Researcher: A tryptophan sits on one of the strands at this site, with both hydrophobic and acidic residues around it. The target is a bacterial protein containing a polymerase nucleotidyl transferase domain, and the starting design is a 70-residue helical minibinder.

Target sequence: MDQRQIEKPIKKFLSSIPKHVKVEKVVLFGSFSKNKATTASDIDVFIVSNSFIKWDEDKRLDMLYKASRFIEPEIHPWGITLDEWQSANEFSLIGQARKKGKSINYDP

Starting binder: MERDERDFEERYRAYRLFRQAMKKLDRRADASDDEASKVERARLRRVMYGLLTDPAGIERAERLFRRYLA

Structure prediction before any mutation:
Amino acid sequence: MDQRQIEKPIKKFLSSIPKHVKVEKVVLFGSFSKNKATTASDIDVFIVSNSFIKWDEDKRLDMLYKASRFIEPEIHPWGITLDEWQSANEFSLIGQARKKGKSINYDP
Amino acid sequence: MERDERDFEERYRAYRLFRQAMKKLDRRADASDDEASKVERARLRRVMYGLLTDPAGIERAERLFRRYLA
Repeated sequence: MDQRQIEKPIKKFLSSIPKHVKVEKVVLFGSFSKNKATTASDIDVFIVSNSFIKWDEDKRLDMLYKASRFIEPEIHPWGITLDEWQSANEFSLIGQARKKGKSINYDP
Repeated sequence: MERDERDFEERYRAYRLFRQAMKKLDRRADASDDEASKVERARLRRVMYGLLTDPAGIERAERLFRRYLA
């Protein structure tokens, strides 16, 4: 899936996030084997924001999944803080995304 | 880098099982909007959330996700 095909759905998703949530990074992961199944069109993304510091995981997921409704292809978002992004074990999904993930340029 | 690929593949397998389990829950009409369905989906998401930063318990999480893929 080329980057231009996912920019439009990602922008839609980000515009649906409440304004008080300040998104600092948008990083794609899970793109290694998307050639066989119909689910290969799904977008897996980390949303990095210190607005999540005071939010528990359920609150982060509820907001992000609401923001992702009615978007094609499906977006599977995960909200994490900058500290969680920086400190994650290098062999975790976050750590691998930090090494090999694709950052999305959403402001310019 | 080869170690990273092997470790990533193991963790990504758990993530794929999670996504498959979630899709199974979403397809079951009696699970879509009721409170039990919401609780069950929230539980799976919380389990997967823990694996994002700490791979401990990954085998137990995979067993949980696989229950939905019978």

Modeller: That tryptophan is the target's Trp78. Every structure and effect here is computed, not measured. Each variant is compared with the incumbent, the best design so far.

Researcher: Would mutating the binder's leucine 52 to asparagine make a stronger or weaker candidate?

Modeller: Far weaker, by prediction. Leu52, on the second helix, nestles against the target's Phe46, Trp78, Leu93 and Ile94, while its backbone hydrogen-bonds to Ser92 and Ile94. With asparagine, no reliable bound arrangement emerges. Burying a polar amide among those greasy side chains is probably too costly.

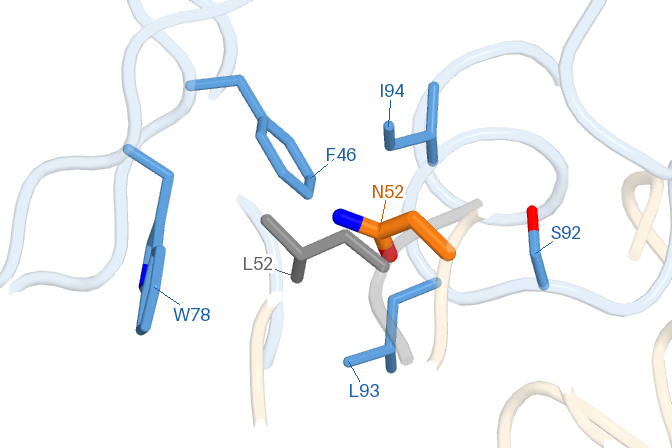
Leucine 52 to asparagine, overlaid on the earlier pose, with the old side chain gray, the new one orange and the target's Phe46, Trp78, Leu93 and Ile94 blue. Each close-up shows one of several predicted models, with close polar atoms joined by dashes; the text follows the consensus of the predictions, so the two can differ.

Researcher: Is phenylalanine 8 to glutamate a stronger or weaker binder than the incumbent?

Modeller: Stronger in the prediction, so it becomes the incumbent. Phe8, on the first helix, lies against the target's Leu93 and Gln96. Glutamate keeps the Gln96 contact and forms a salt bridge with Lys100, suggesting that this spot suits a charged residue. The binder's Arg19 also trades salt bridges with Asp42 and Asp44 for a hydrogen bond to His76, so the gain may not be purely local.

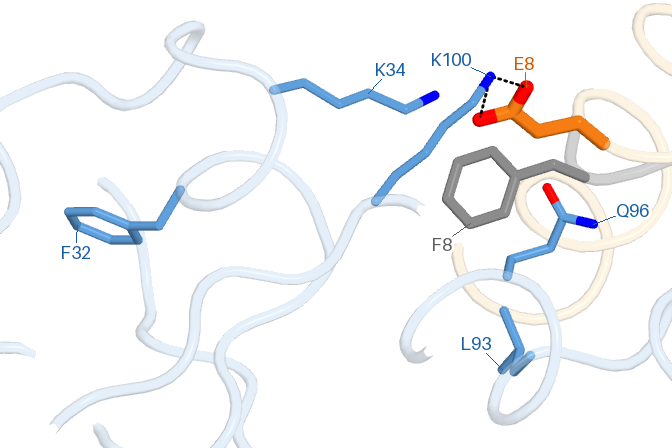
Phenylalanine 8 to glutamate, with the target's Leu93, Gln96 and Lys100.

Researcher: How does a variant with glutamate 2 to proline, aspartate 4 to glutamate and alanine 42 to serine compare?

Modeller: Its predicted affinity closely matches the incumbent's, and it is not kept. Position 2 has no lasting target contact, and position 4 only grazes the target's Phe91 either way. Ser42 adds a hydrogen bond to the target's Asp58, while the binder's Asp7 leaves Phe91, with no evident net benefit.

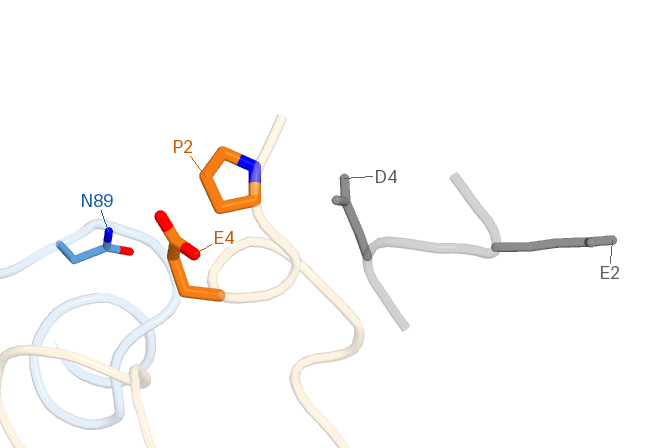
Aspartate 4 to glutamate and glutamate 2 to proline near the target's Asn89, with the old binder overlaid on the new pose.

Researcher: What is the effect of threonine 53 to methionine?

Modeller: Computed binding holds steady, so the incumbent stays. Thr53, at the end of the second helix, touches the target's Ala88. Methionine also reaches Glu84 and Ile94, and both make the same backbone hydrogen bond with Asn89. Extra hydrophobic contact apparently buys little here.

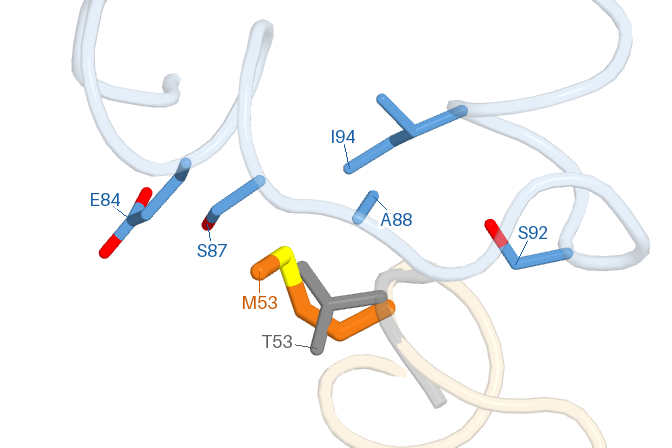
Threonine 53 to methionine, with the target's Glu84, Ala88 and Ile94.

Researcher: Does combining glutamate 8 to asparagine, arginine 46 to lysine and aspartate 54 to glutamine do anything?

Modeller: Not really; it is predicted to be neutral and is set aside. Asn8 rests on the target's Leu93 with no bridge to Lys100, Lys46 lacks the arginine's bridge to Asp58, and loop position 54 loses its faint contacts. The pose shifts, bringing the binder's Tyr12 against Phe29 and Asp44, which may compensate. Neither bridge looks indispensable.

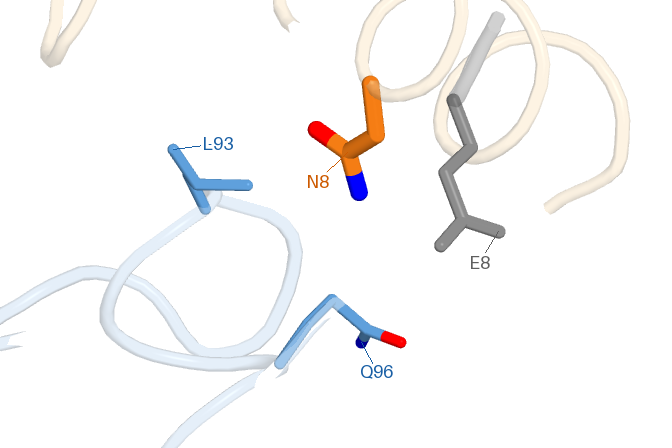
Glutamate 8 to asparagine, with the target's Leu93 and Gln96 and the old binder overlaid on the new pose.

Researcher: Where does tyrosine 15 to arginine stand?

Modeller: Behind the incumbent in predicted binding. Tyr15, on the first helix, fits among the target's Phe29, Trp78 and Leu93 and hydrogen-bonds to Asp44 and Trp78. Arginine still touches the hydrophobic trio and forms a salt bridge with Asp44, but the bond to Trp78 goes and the pose moves. A rigid ring with a polar tip seems to fit better than a flexible charged chain.

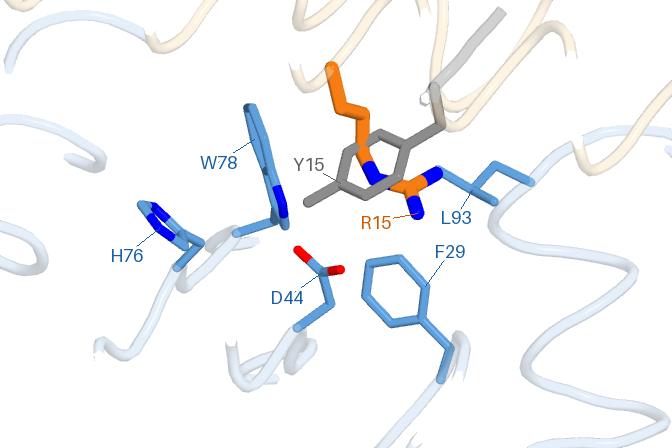
Tyrosine 15 to arginine, with the target's Phe29, Asp44, Trp78 and Leu93.

Researcher: Would phenylalanine 18 to tyrosine, alanine 42 to serine and threonine 53 to glutamine together make a stronger or weaker candidate?

Modeller: Stronger, the model suggests, and all three carry forward. Tyr18 leans on the target's Trp78 as phenylalanine does, and Ser42 hydrogen-bonds to Asp58. Gln53 moves from Ala88 to Glu84 and adds a backbone hydrogen bond to Ser92. The binder's Arg45 gains salt bridges with Asp58 and Asp62, though Glu8 loses its bridge. No one mutation can take the credit, and Ser42 also appears in an earlier neutral combination.

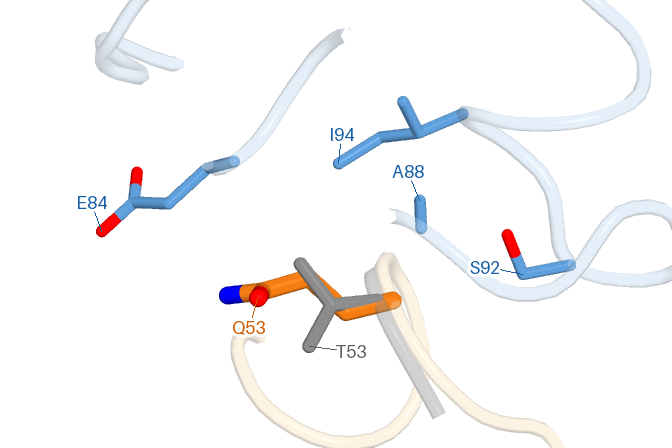
Threonine 53 to glutamine, with the target's Glu84, Ala88 and Ser92.

Researcher: Is tyrosine 12 to phenylalanine stronger or weaker?

Modeller: Neither; it is modelled as about on par, and tyrosine stays. Tyr12, on the first helix, hydrogen-bonds to the backbone of the target's Gly30 and touches Gly30, Lys34 and Leu93. Phenylalanine gives up that bond and Lys34 but picks up Phe29, so the hydroxyl appears dispensable.

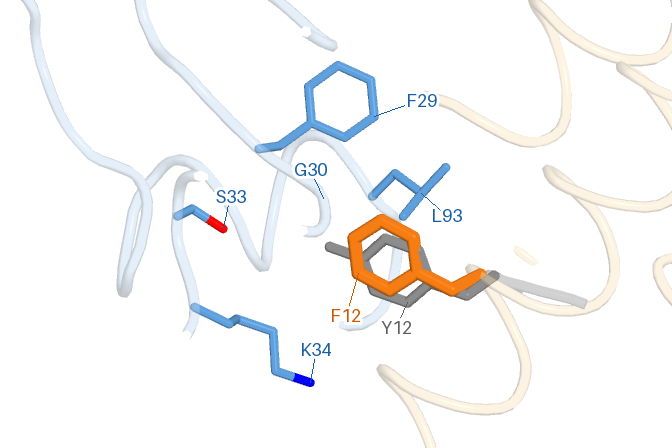
Tyrosine 12 to phenylalanine, with the target's Phe29, Gly30, Lys34 and Leu93.

Researcher: How does tyrosine 49 to phenylalanine compare in affinity?

Modeller: It is expected to match the incumbent closely, and is not adopted. Tyr49, on the second helix, lies against the target's Glu57 and Trp78 and hydrogen-bonds to the Gly79 backbone. Phenylalanine cannot make that bond, but keeps both ring contacts and adds Glu84, which seems sufficient in this design.

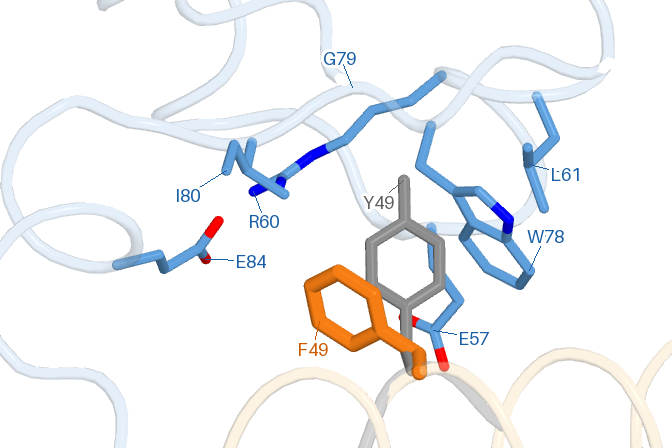
Tyrosine 49 to phenylalanine, with the target's Glu57, Trp78, Gly79 and Glu84.

Researcher: What is the effect of tyrosine 12 to methionine, methionine 48 to glycine and aspartate 54 to lysine?

Modeller: Predicted binding suffers badly, and the model finds no convincing complex. The variant removes the ring beside the target's Gly30, strips away a side chain that covers Trp78, and reverses a charge near Asn89. Glycine is a plausible suspect, since it also destabilizes helices, but the three effects cannot be separated.

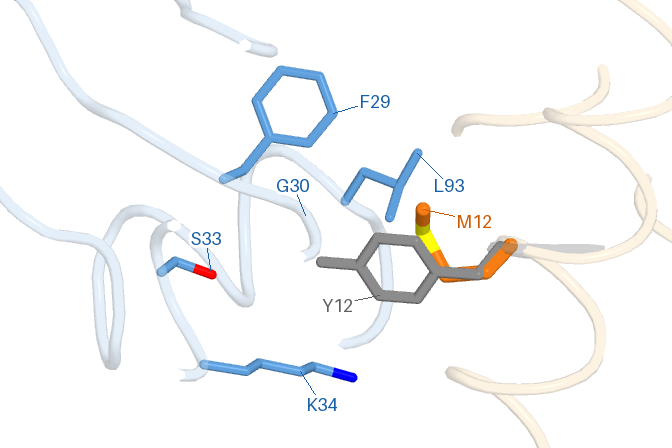
Tyrosine 12 to methionine, overlaid on the earlier pose, with the target's Phe29, Gly30, Lys34 and Leu93.

Researcher: Do arginine 11 to methionine, tyrosine 12 to leucine and arginine 46 to glutamine together change anything?

Modeller: Very little in predicted strength, so the incumbent remains, but the pose changes. Arg11 hydrogen-bonds to the backbone of the target's Phe91, whereas Met11 sits on Trp78. Leu12 meets Phe29 and Asp44 instead of Gly30, and Gln46 loses the arginine's bridge to Glu57. The binder's Tyr15 slides from Asp44 toward His76. The first helix appears to have more than one workable placement.

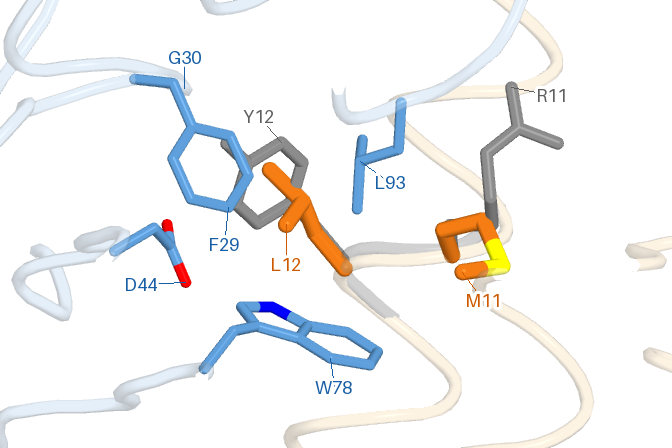
Tyrosine 12 to leucine and arginine 11 to methionine, with the target's Phe29, Asp44 and Trp78 and the old binder overlaid on the new pose.

Researcher: Where does arginine 45 to serine stand?

Modeller: Level with the incumbent, as computed, and it is not retained. Arg45, on the second helix, bridges the target's Asp58 and Asp62 and touches Leu61, while serine only contacts Asp58. The binder shifts, and its Arg11 leaves Phe91 to pair with Asp44. That rearrangement may offset the lost bridges.

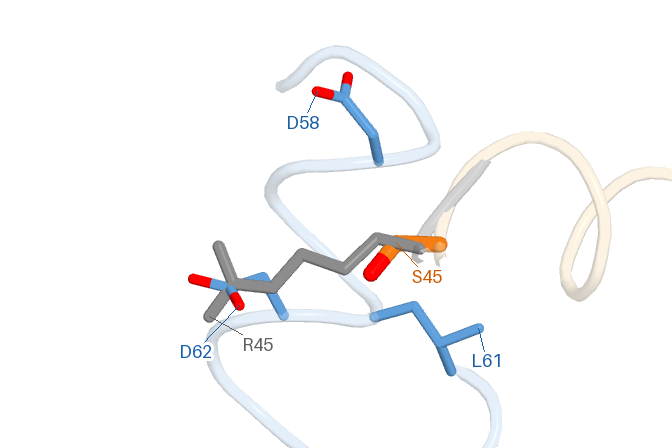
Arginine 45 to serine, with the target's Asp58, Leu61 and Asp62 and the old binder overlaid on the new pose.

Researcher: Would arginine 3 to alanine be a stronger or weaker candidate?

Modeller: Stronger, according to the prediction, and it takes over as incumbent. Neither residue makes a steady contact with the target, so the contacts don't explain this. Alanine might steady the start of the first helix, where positive charge is generally unfavorable, but that is conjecture.

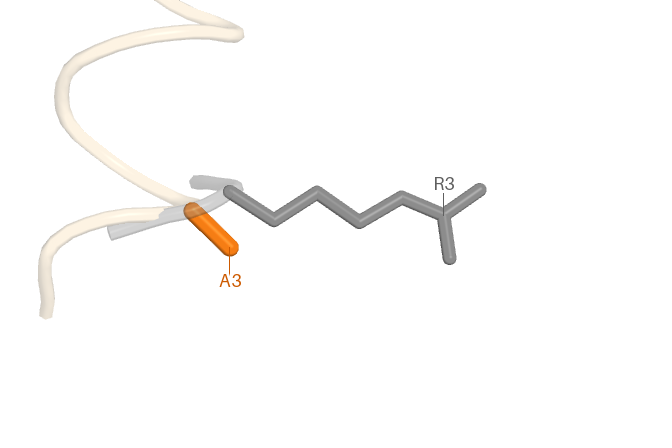
Arginine 3 to alanine, with no target residue near enough to be drawn.

Researcher: Is a variant with aspartate 4 to glutamate, arginine 46 to lysine and tyrosine 49 to phenylalanine stronger or weaker?

Modeller: It is predicted to be weaker. Position 4 leaves the target's Phe91, and Lys46 only brushes Glu57, where arginine makes firmer contact. Phe49 gains Glu84 but loses Leu61 and the Gly79 hydrogen bond, and the binder's Tyr15 loses its bond to Trp78. This variant alone cannot say which loss matters.

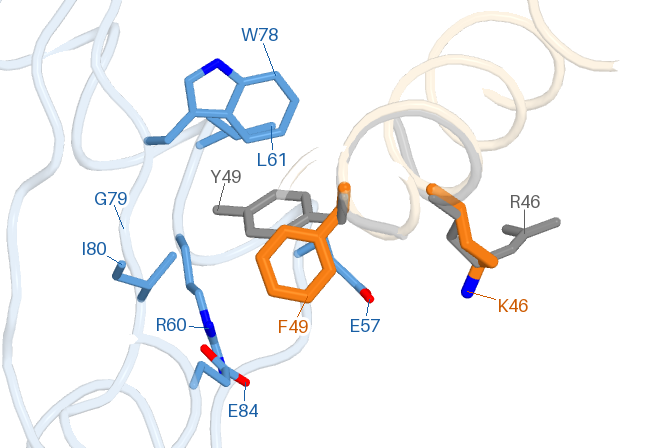
Tyrosine 49 to phenylalanine and arginine 46 to lysine, with the target's Glu57, Leu61, Trp78 and Gly79.

Researcher: How does tyrosine 49 to phenylalanine alone compare with the present incumbent?

Modeller: It falls short in predicted affinity, and so could account for the previous result. The Gly79 bond goes, as it does when this mutation is neutral in the earlier design. Here, though, the ring also loses the target's Leu61 without gaining Glu84, and the binder's Tyr15 again loses its bond to Trp78. The hydroxyl's value seems to depend on the surrounding design.

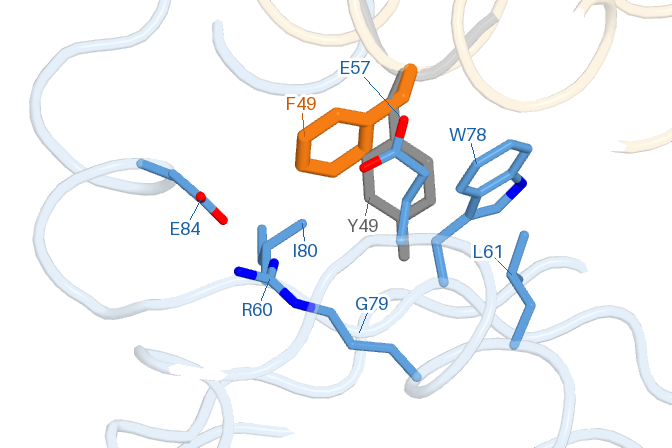
Tyrosine 49 to phenylalanine, with the target's Glu57, Leu61, Trp78 and Gly79.

Researcher: What is the effect of aspartate 4 to glutamate, methionine 48 to alanine and tyrosine 49 to phenylalanine?

Modeller: Modelled binding drops sharply. Glu4 has no lasting contact, and Phe49 loses the target's Gly79 and Leu61 while gaining Ile80 and Glu84. Ala48 still touches Trp78, but with a much smaller side chain. Both variants that shrink Met48 fare very poorly, which suggests its bulk matters, though neither isolates it.

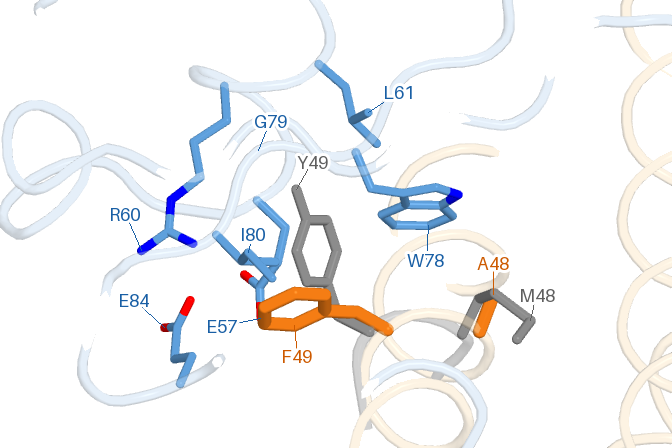
Tyrosine 49 to phenylalanine and methionine 48 to alanine, with the target's Glu57, Trp78, Gly79 and Ile80.

Researcher: Which design is best overall?

Modeller: The one carrying arginine 3 to alanine, phenylalanine 8 to glutamate, phenylalanine 18 to tyrosine, alanine 42 to serine and threonine 53 to glutamine. It is predicted to bind far better than the start, with a confidently modelled interface.

Its sequence: MEADERDEEERYRAYRLYRQAMKKLDRRADASDDEASKVERSRLRRVMYGLLQDPAGIERAERLFRRYLA

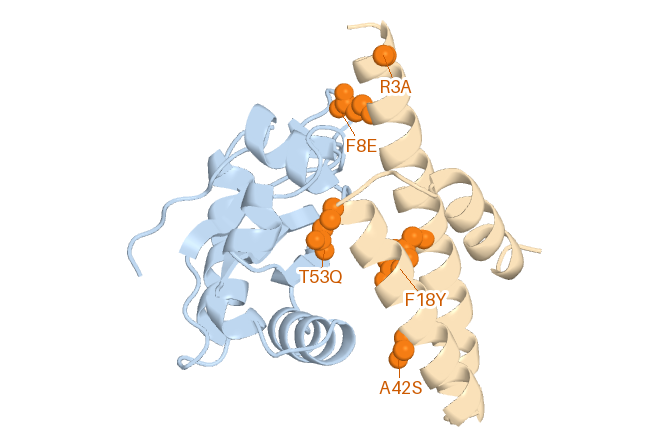
The final complex, with the target pale blue, the binder pale orange and the side chains that differ from the start as orange spheres.

Researcher: So what does this target want from a binder?

Modeller: The predictions favor surrounding the target's Trp78 with large hydrophobic and aromatic side chains. That means leucine at binder position 52, reaching Phe46, Leu93 and Ile94, and tyrosine at 15, bonding to Asp44 and Trp78. Tyrosine is the safer choice at 49, facing Gly79, alongside an aromatic ring at 18 and probably methionine's bulk at 48.

Around that core, they favor glutamate over phenylalanine at 8, near the target's Lys100, and alanine over arginine at 3. Tyr18, Ser42 and Gln53 are supported only as a set. Positions 11, 12, 45 and 46 tolerate some substitution, often with a shift in pose, and individual salt bridges appear replaceable. The changes to avoid are a polar residue like asparagine at 52, arginine at 15 and, less certainly, a small residue at 48.